# Shaping a minibinder against ZapA

The binder covers a largely hydrophobic stretch of helix on the bacterial cell division protein ZapA, together with the target's N-terminal strands and part of a neighbouring helix. All structures and binding outcomes here are computer predictions, not measurements.

ZapA sequence: MVELPIGKSLYKITCETSEKEKLLYLAAKLNKRVNELSLSLKNADEKTLLVIAALTLEEELEHNDISEQEDEEKLNEQDMYDAVSENMENIADTIEKLIVKIQNY

Starting 80-residue binder: SIVPEIVTALAQLAVLMQVMPDLEAMLELFRQTVRYLAKYLSVKDLREVVEGFKRTFEGHDSEFIKKAIEILEEVLKEKN

Co-folded model of the target and the binder:
Amino acid sequence: MVELPIGKSLYKITCETSEKEKLLYLAAKLNKRVNELSLSLKNADEKTLLVIAALTLEEELEHNDISEQEDEEKLNEQDMYDAVSENMENIADTIEKLIVKIQNY
Amino acid sequence: SIVPEIVTALAQLAVLMQVMPDLEAMLELFRQTVRYLAKYLSVKDLREVVEGFKRTFEGHDSEFIKKAIEILEEVLKEKN
Repeated sequence: MVELPIGKSLYKITCETSEKEKLLYLAAKLNKRVNELSLSLKNADEKTLLVIAALTLEEELEHNDISEQEDEEKLNEQDMYDAVSENMENIADTIEKLIVKIQNY
Repeated sequence: SIVPEIVTALAQLAVLMQVMPDLEAMLELFRQTVRYLAKYLSVKDLREVVEGFKRTFEGHDSEFIKKAIEILEEVLKEKN
């Protein structure tokens, strides 16, 4: 079992222990797409953002745009850690915004 | 209540931290984050955050998550 941080949720997925780190890295990459979409589509709920992200990925697959990214991902461990760090920074920003909500009430 | 949103954000943070190469640095960062949050939460709300965080990972706690829970309980005791 792994919990995947995407948007404002944790999605629980059954997996082998050996798959956990790869799934978390893939979730971090998916979450970057979701966060970018949420800035463009301010009124869309999370399900809609995920559907749009999935449609974008399908379009990229049809043009064979992303097959090379898996090989680069395996060869570039630092880019993996950078993606996770960026997601952690976005979550820290969310926490600060929640604190501001507490203070403003 | 914003407690569920805080629980989710902290849980998301902890999940990501456990795959980083320097876990001691991640635990210290988690502690600083929790202490910062504790400045703005009532004891009641912080207790609810701690319980919600524990409930999120019930039954499959990693070593990192166990240590993160210890940090949360420590900060709660300090605030009491």

Each variant is compared with the parent sequence, the best design up to that point. Substitutions are always in the binder, and target residues are marked as ZapA's.

## p.Leu16Ile

Is p.Leu16Ile predicted to bind more strongly or more weakly than the parent sequence? More weakly, so it is dropped. In helix 1, isoleucine keeps leucine's contacts with ZapA Pro5, Val84, Asn87 and Met88 and adds Ile91. However, binder Val19 and Met20 lose packing, suggesting that branching near the backbone disturbs the local fit.

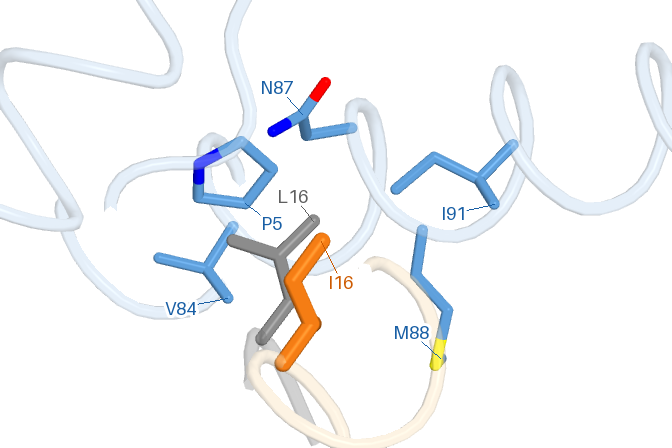
The p.Leu16Ile site, with the old side chain gray, the new one orange, and ZapA Pro5, Val84, Asn87, Met88 and Ile91 blue. Only one of the repeated predictions is pictured each time, with dashes for its possible hydrogen bonds; the discussion ignores those that don't recur across predictions.

## p.Gln12Tyr

Should p.Gln12Tyr count as a predicted downgrade? Yes, a large one, and the parent sequence stays. In helix 1, glutamine lies against ZapA Pro5, Leu10 and Ile91 and hydrogen-bonds to the backbone of ZapA Gly7 and Ser9. The variant cannot be placed reliably; perhaps a bulky ring suits this site poorly.

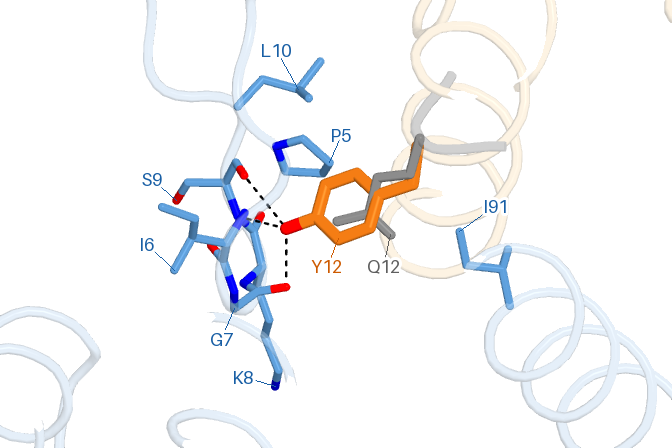
The p.Gln12Tyr site with ZapA Pro5 through Leu10 and Ile91.

## p.Glu5Phe/p.Tyr40Trp

Does p.Glu5Phe/p.Tyr40Trp lose or gain predicted affinity? It loses a great deal and is discarded. Position 5 in helix 1 still meets ZapA Leu98, and position 40 in helix 2 still meets ZapA Ile99 and Gln103. These unchanged contacts do not explain the loss.

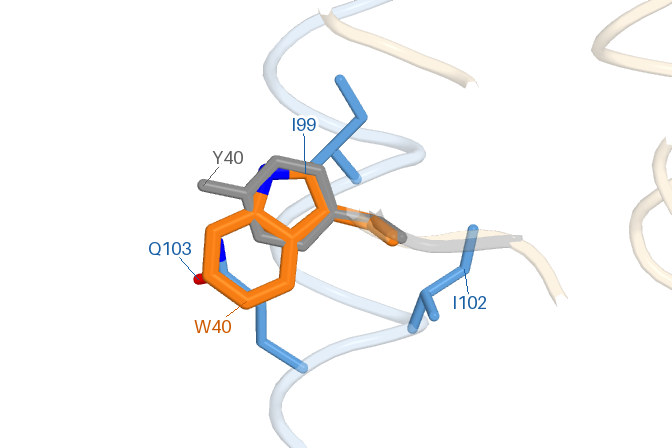
The p.Tyr40Trp site with ZapA Ile99, Ile102 and Gln103.

## p.Glu5Leu

Does p.Glu5Leu weaken modelled binding? Yes, severely, so glutamate stays. Binder Glu5 rests against ZapA Leu98, whereas the leucine variant has no dependable bound arrangement. Both variants with a hydrophobic residue here fare badly, suggesting a preference for polarity despite the nonpolar neighbour.

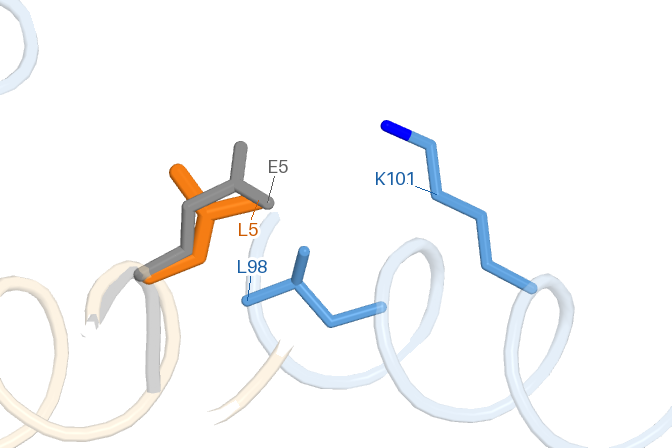
The p.Glu5Leu variant laid onto the parent sequence's pose, with ZapA Leu98 and Lys101.

## p.Phe57Lys

What is the predicted effect of p.Phe57Lys on binding? Neutral, and it is not adopted. In helix 3, phenylalanine's packing against ZapA Glu3 gives way to a salt bridge. Binder His60 gains contact with ZapA Met1, while binder Met17 loses ZapA Met88. The gains and losses may cancel.

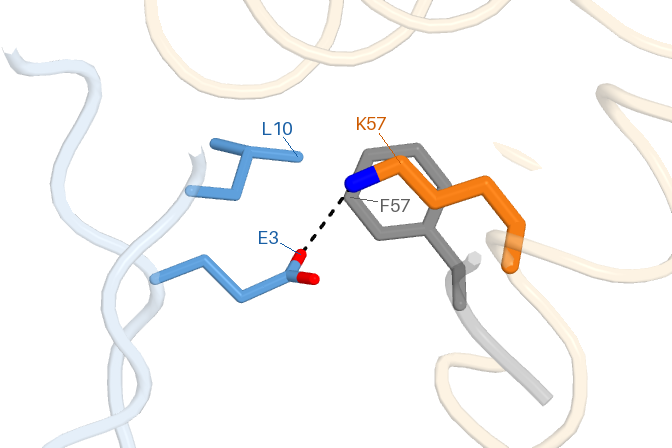
The p.Phe57Lys site with ZapA Glu3 and Leu10.

## p.Leu16Phe

Is p.Leu16Phe expected to be a stronger or weaker binder? Stronger, and it becomes the parent sequence. Phenylalanine retains ZapA Pro5, Val84, Asn87 and Met88 and also reaches Ala28 and Ile91. The ring probably fills this mostly nonpolar pocket more completely, without the loss of neighbouring contacts seen with isoleucine.

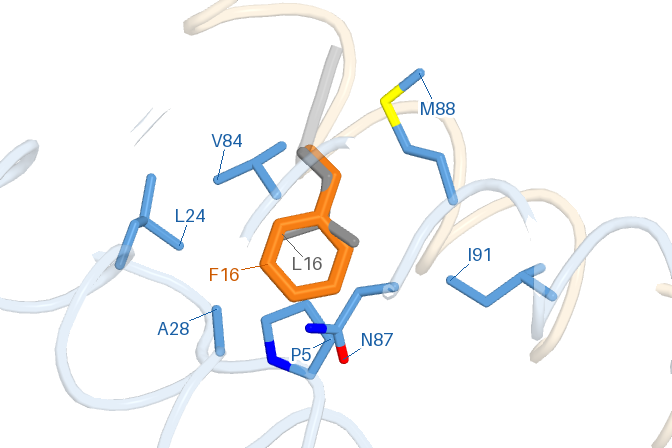
The p.Leu16Phe site with ZapA Pro5, Ala28, Val84, Met88 and Ile91.

## p.Met20Leu/p.Leu37Met

Is p.Met20Leu/p.Leu37Met a downgrade in computed binding? Yes, and neither substitution is kept. Loop position 20 still touches ZapA Tyr81, Val84 and Met88. In helix 2, Leu37 sits against ZapA Ile95 and Ile99, but methionine only grazes the latter. That thinner packing may outweigh a contact gained between binder Ile6 and ZapA Leu98, though neither substitution is tested alone.

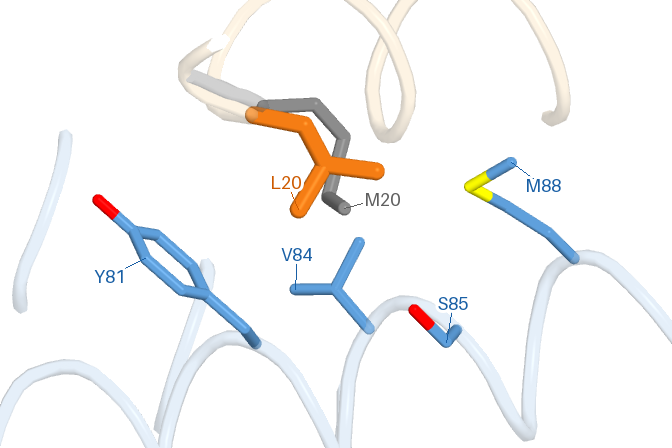
The p.Met20Leu site with ZapA Tyr81, Val84, Ser85 and Met88.

## p.Phe16Ile/p.Tyr36Phe

Does predicted affinity fall or rise with p.Phe16Ile/p.Tyr36Phe? It falls sharply, and the pair is dropped. In the parent sequence, Phe16 fills its pocket and Tyr36 in helix 2 touches ZapA Ile99; the variant yields no trustworthy placement. This agrees with the earlier isoleucine result, although losing the tyrosine hydroxyl could contribute.

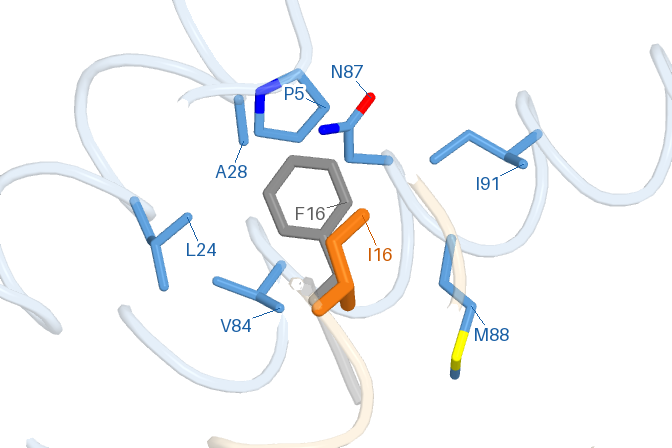
The p.Phe16Ile site with ZapA Pro5, Ala28, Val84, Met88 and Ile91.

## p.Ile2Met/p.Gln12Tyr

Is p.Ile2Met/p.Gln12Tyr predicted to make a weaker binder? Yes, much weaker, so the parent sequence stands. Early in helix 1, methionine preserves isoleucine's contacts with ZapA Leu98, Lys101 and Ile102. Tyrosine keeps glutamine's partners and even adds a hydrogen bond to the backbone of ZapA Lys8. The contacts leave the decline unexplained, but both Tyr12 variants do poorly.

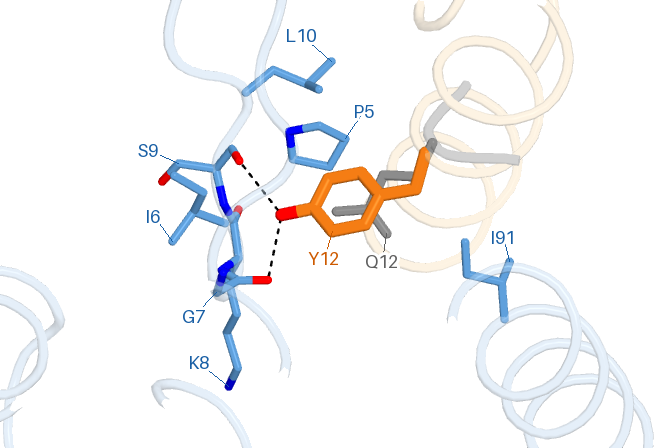
The p.Gln12Tyr site with ZapA Pro5 through Leu10 and Ile91.

## p.Phe16Asn/p.Met26Ser

How does p.Phe16Asn/p.Met26Ser affect modelled binding? Very unfavourably, and it is set aside. Asparagine hydrogen-bonds to ZapA Asn87 and keeps Val84 and Met88, but loses Pro5, Ala28 and Ile91. In helix 2, serine gives up methionine's marginal contact with ZapA Met88. An underfilled pocket is a plausible cause, though Met26 may also support the binder's fold.

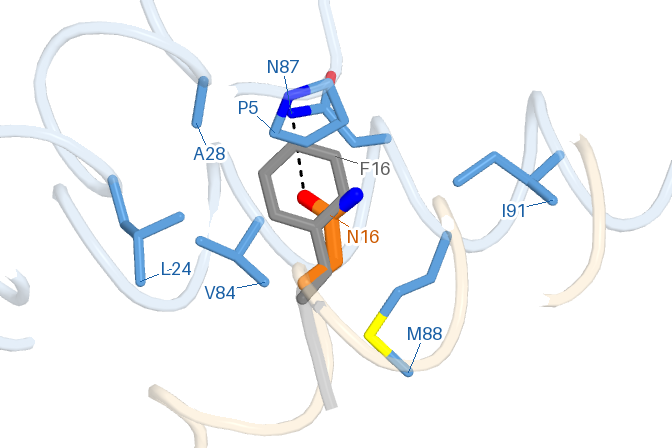
The p.Phe16Asn site with ZapA Pro5, Ala28, Val84, Asn87, Met88 and Ile91.

## p.Ile2Val/p.Gln12Val

Is predicted binding stronger or weaker with p.Ile2Val/p.Gln12Val? Far weaker, so neither is retained. Binder Val12 keeps glutamine's packing partners but cannot make its hydrogen bonds to the target backbone. Binder Val2 loses ZapA Leu98, and binder Phe16 loses ZapA Ile91. A new salt bridge from binder Glu5 to ZapA Lys101 apparently cannot compensate.

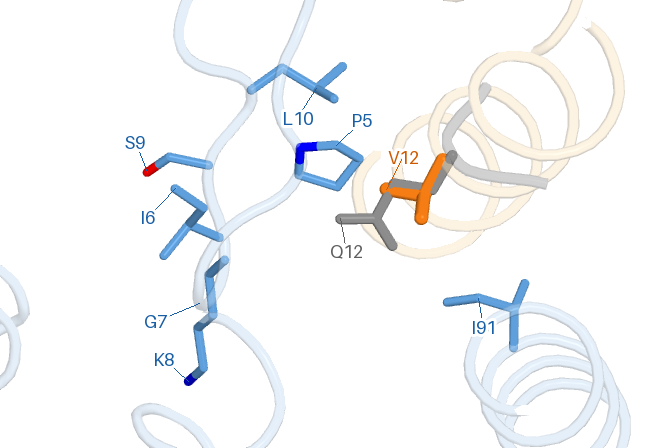
The p.Gln12Val site with ZapA Pro5, Gly7, Ser9, Leu10 and Ile91.

## p.Ile2Phe/p.Tyr40His

Should p.Ile2Phe/p.Tyr40His be considered a predicted downgrade? No, essentially a lateral move, and the parent sequence stays. Binder Phe2 keeps ZapA Lys101 and Ile102 but loses Leu98. Histidine retains ZapA Ile99 and hydrogen-bonds to ZapA Gln103, where tyrosine simply packs. Both positions seem to allow some variation.

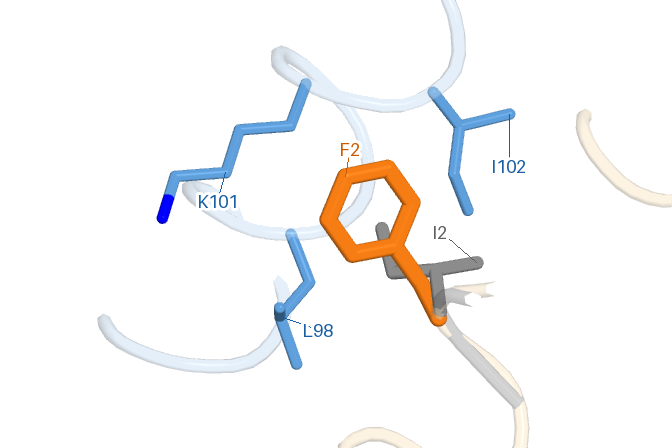
The p.Ile2Phe site with ZapA Leu98, Lys101 and Ile102.

## p.Tyr36Arg/p.His60Asp

Does p.Tyr36Arg/p.His60Asp lose or gain computed affinity? It gains, and both substitutions carry forward. Arginine keeps tyrosine's contact with ZapA Ile99 and adds a salt bridge to ZapA Glu96. Loop position 60 trades ZapA Met1 for Glu3, bringing like charges close together.

Elsewhere, binder Gln18 gains a hydrogen bond to ZapA Lys20, and binder Val19 and Thr33 meet ZapA Glu21 and Ile95, respectively. These additions may outweigh the repulsion, but neither substitution can be credited alone.

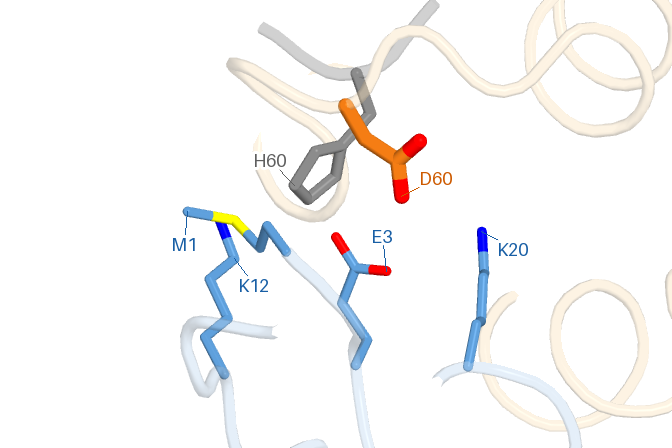
The p.His60Asp site with ZapA Met1, Glu3, Lys12 and Lys20.

## p.Gln12Glu

Does p.Gln12Glu weaken predicted binding? Yes, so glutamine stays. Glutamate has nearly the same shape and still touches ZapA Pro5, Leu10 and Ile91, yet the hydrogen bonds to the backbone of ZapA Gly7 and Ser9 disappear. The site probably needs the neutral amide, which can donate hydrogen bonds as a carboxylate cannot.

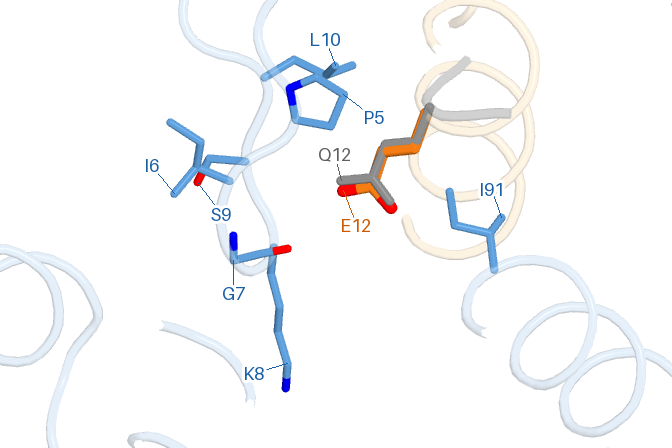
The p.Gln12Glu site with ZapA Pro5, Gly7, Ser9, Leu10 and Ile91.

## p.Glu5Asn/p.Tyr40Arg

What effect is p.Glu5Asn/p.Tyr40Arg expected to have on binding? A roughly neutral one, and it is not adopted. Asparagine maintains the contact with ZapA Leu98, consistent with polar residues suiting position 5. Arginine keeps ZapA Ile102 and Gln103 but lets go of Ile99, at little apparent cost in this pairing.

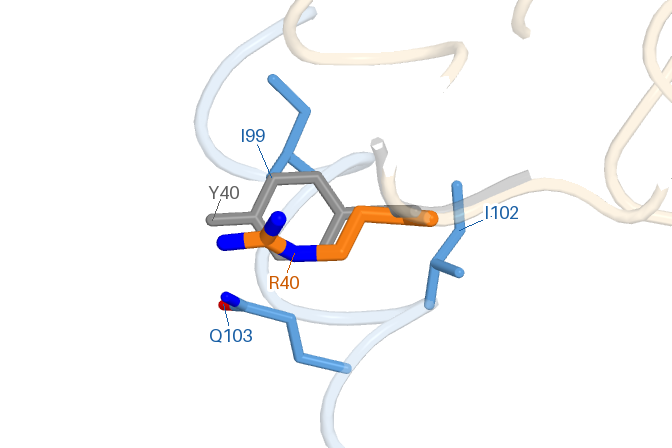
The p.Tyr40Arg site with ZapA Ile99, Ile102 and Gln103.

## p.Ala9Val/p.Phe57Tyr

Is p.Ala9Val/p.Phe57Tyr modelled as a stronger or weaker binder? Weaker, and it is discarded. In helix 1, alanine touches only ZapA Ile95, while valine adds Thr94 and Leu98. Position 57 stays against ZapA Glu3. Binder Gln12 loses ZapA Ile91, so valine may wedge the helices apart, although an effect of tyrosine cannot be excluded.

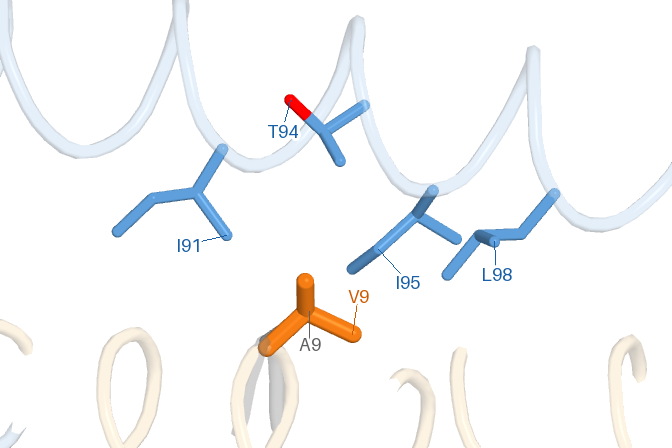
The p.Ala9Val site with ZapA Ile91, Thr94, Ile95 and Leu98.

## p.Tyr40Asp/p.Leu41Lys

Does p.Tyr40Asp/p.Leu41Lys amount to a predicted downgrade? No, it is about level, and the parent sequence remains. Position 40 gives up ZapA Ile99, Ile102 and Gln103, and loop position 41 loses its faint contact with ZapA Ile102. Packing on ZapA Leu98 and Ile95 shifts from binder Ile2 and Leu37 to binder Ile6 and Leu13. This edge of the interface appears dispensable.

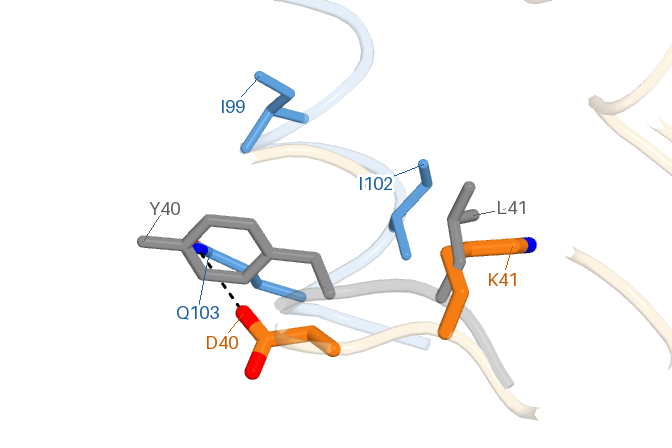
The p.Tyr40Asp/p.Leu41Lys sites with ZapA Ile99, Ile102 and Gln103.

## p.Val15Ser/p.Arg55Trp

Is p.Val15Ser/p.Arg55Trp predicted to lose or gain affinity? It gains, and both substitutions are kept. In helix 1, valine lies against ZapA Glu3, Pro5 and Leu24; serine keeps the proline contact and hydrogen-bonds to the backbone of ZapA Glu3. Position 55 in helix 3 only brushes ZapA Lys12 before and after, but binder Glu58 gains a backbone hydrogen bond to that lysine. The new bonds may explain the improvement, which belongs to the pair.

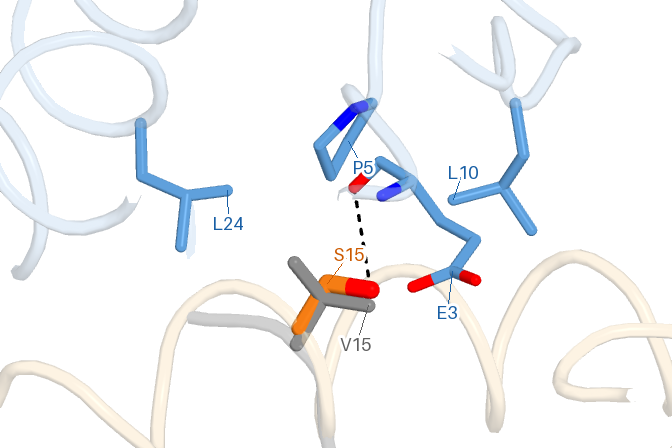
The p.Val15Ser site with ZapA Glu3, Pro5, Leu10 and Leu24.

## p.Val15Ser/p.Leu16Phe/p.Tyr36Arg/p.Arg55Trp/p.His60Asp

This combination is the best design overall. Its predicted binding is far better than that of the starting design, and its interface is modelled with confidence.

Final sequence: SIVPEIVTALAQLASFMQVMPDLEAMLELFRQTVRRLAKYLSVKDLREVVEGFKWTFEGDDSEFIKKAIEILEEVLKEKN

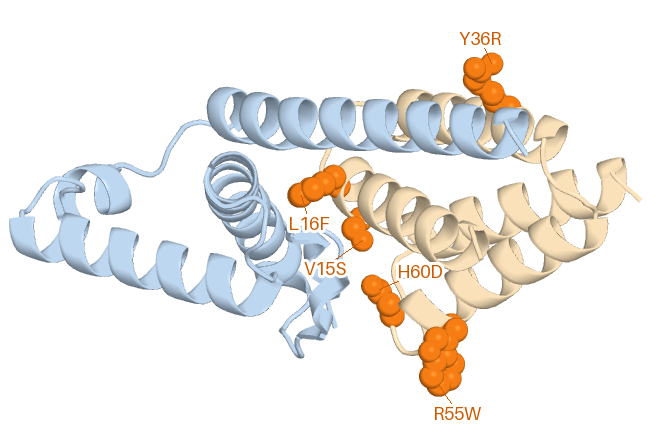
The whole final complex, with ZapA pale blue, the binder pale orange, and side chains that differ from the start as orange spheres.

## What ZapA wants from a binder

The predictions favour an interface centred on binder helix 1. Position 16 does best with phenylalanine, reaching into the pocket around ZapA Pro5, Ala28, Val84, Met88 and Ile91. Position 12 does best with glutamine, bonded to the backbone of ZapA Gly7 and Ser9. Binder Ala9, Leu13, Met20 and Leu37 supply nonpolar packing along the target helix.

Around this core, the predictions favour Ser15 facing the backbone of ZapA Glu3 and Arg36 facing ZapA Glu96, each tested only with its partner, binder Trp55 and Asp60 respectively. Positions 40 and 41 tolerate charged residues, as does position 57 with lysine.

They disfavour isoleucine at 16, tyrosine or glutamate at 12, and leucine at 5. Paired substitutions also argue, less directly, against a small polar residue at 16, valine at 12, an aromatic ring at 5, extra bulk at 9 and methionine at 37. Extra contacts alone do not assure better predicted binding, especially when they cost a neighbouring residue its fit.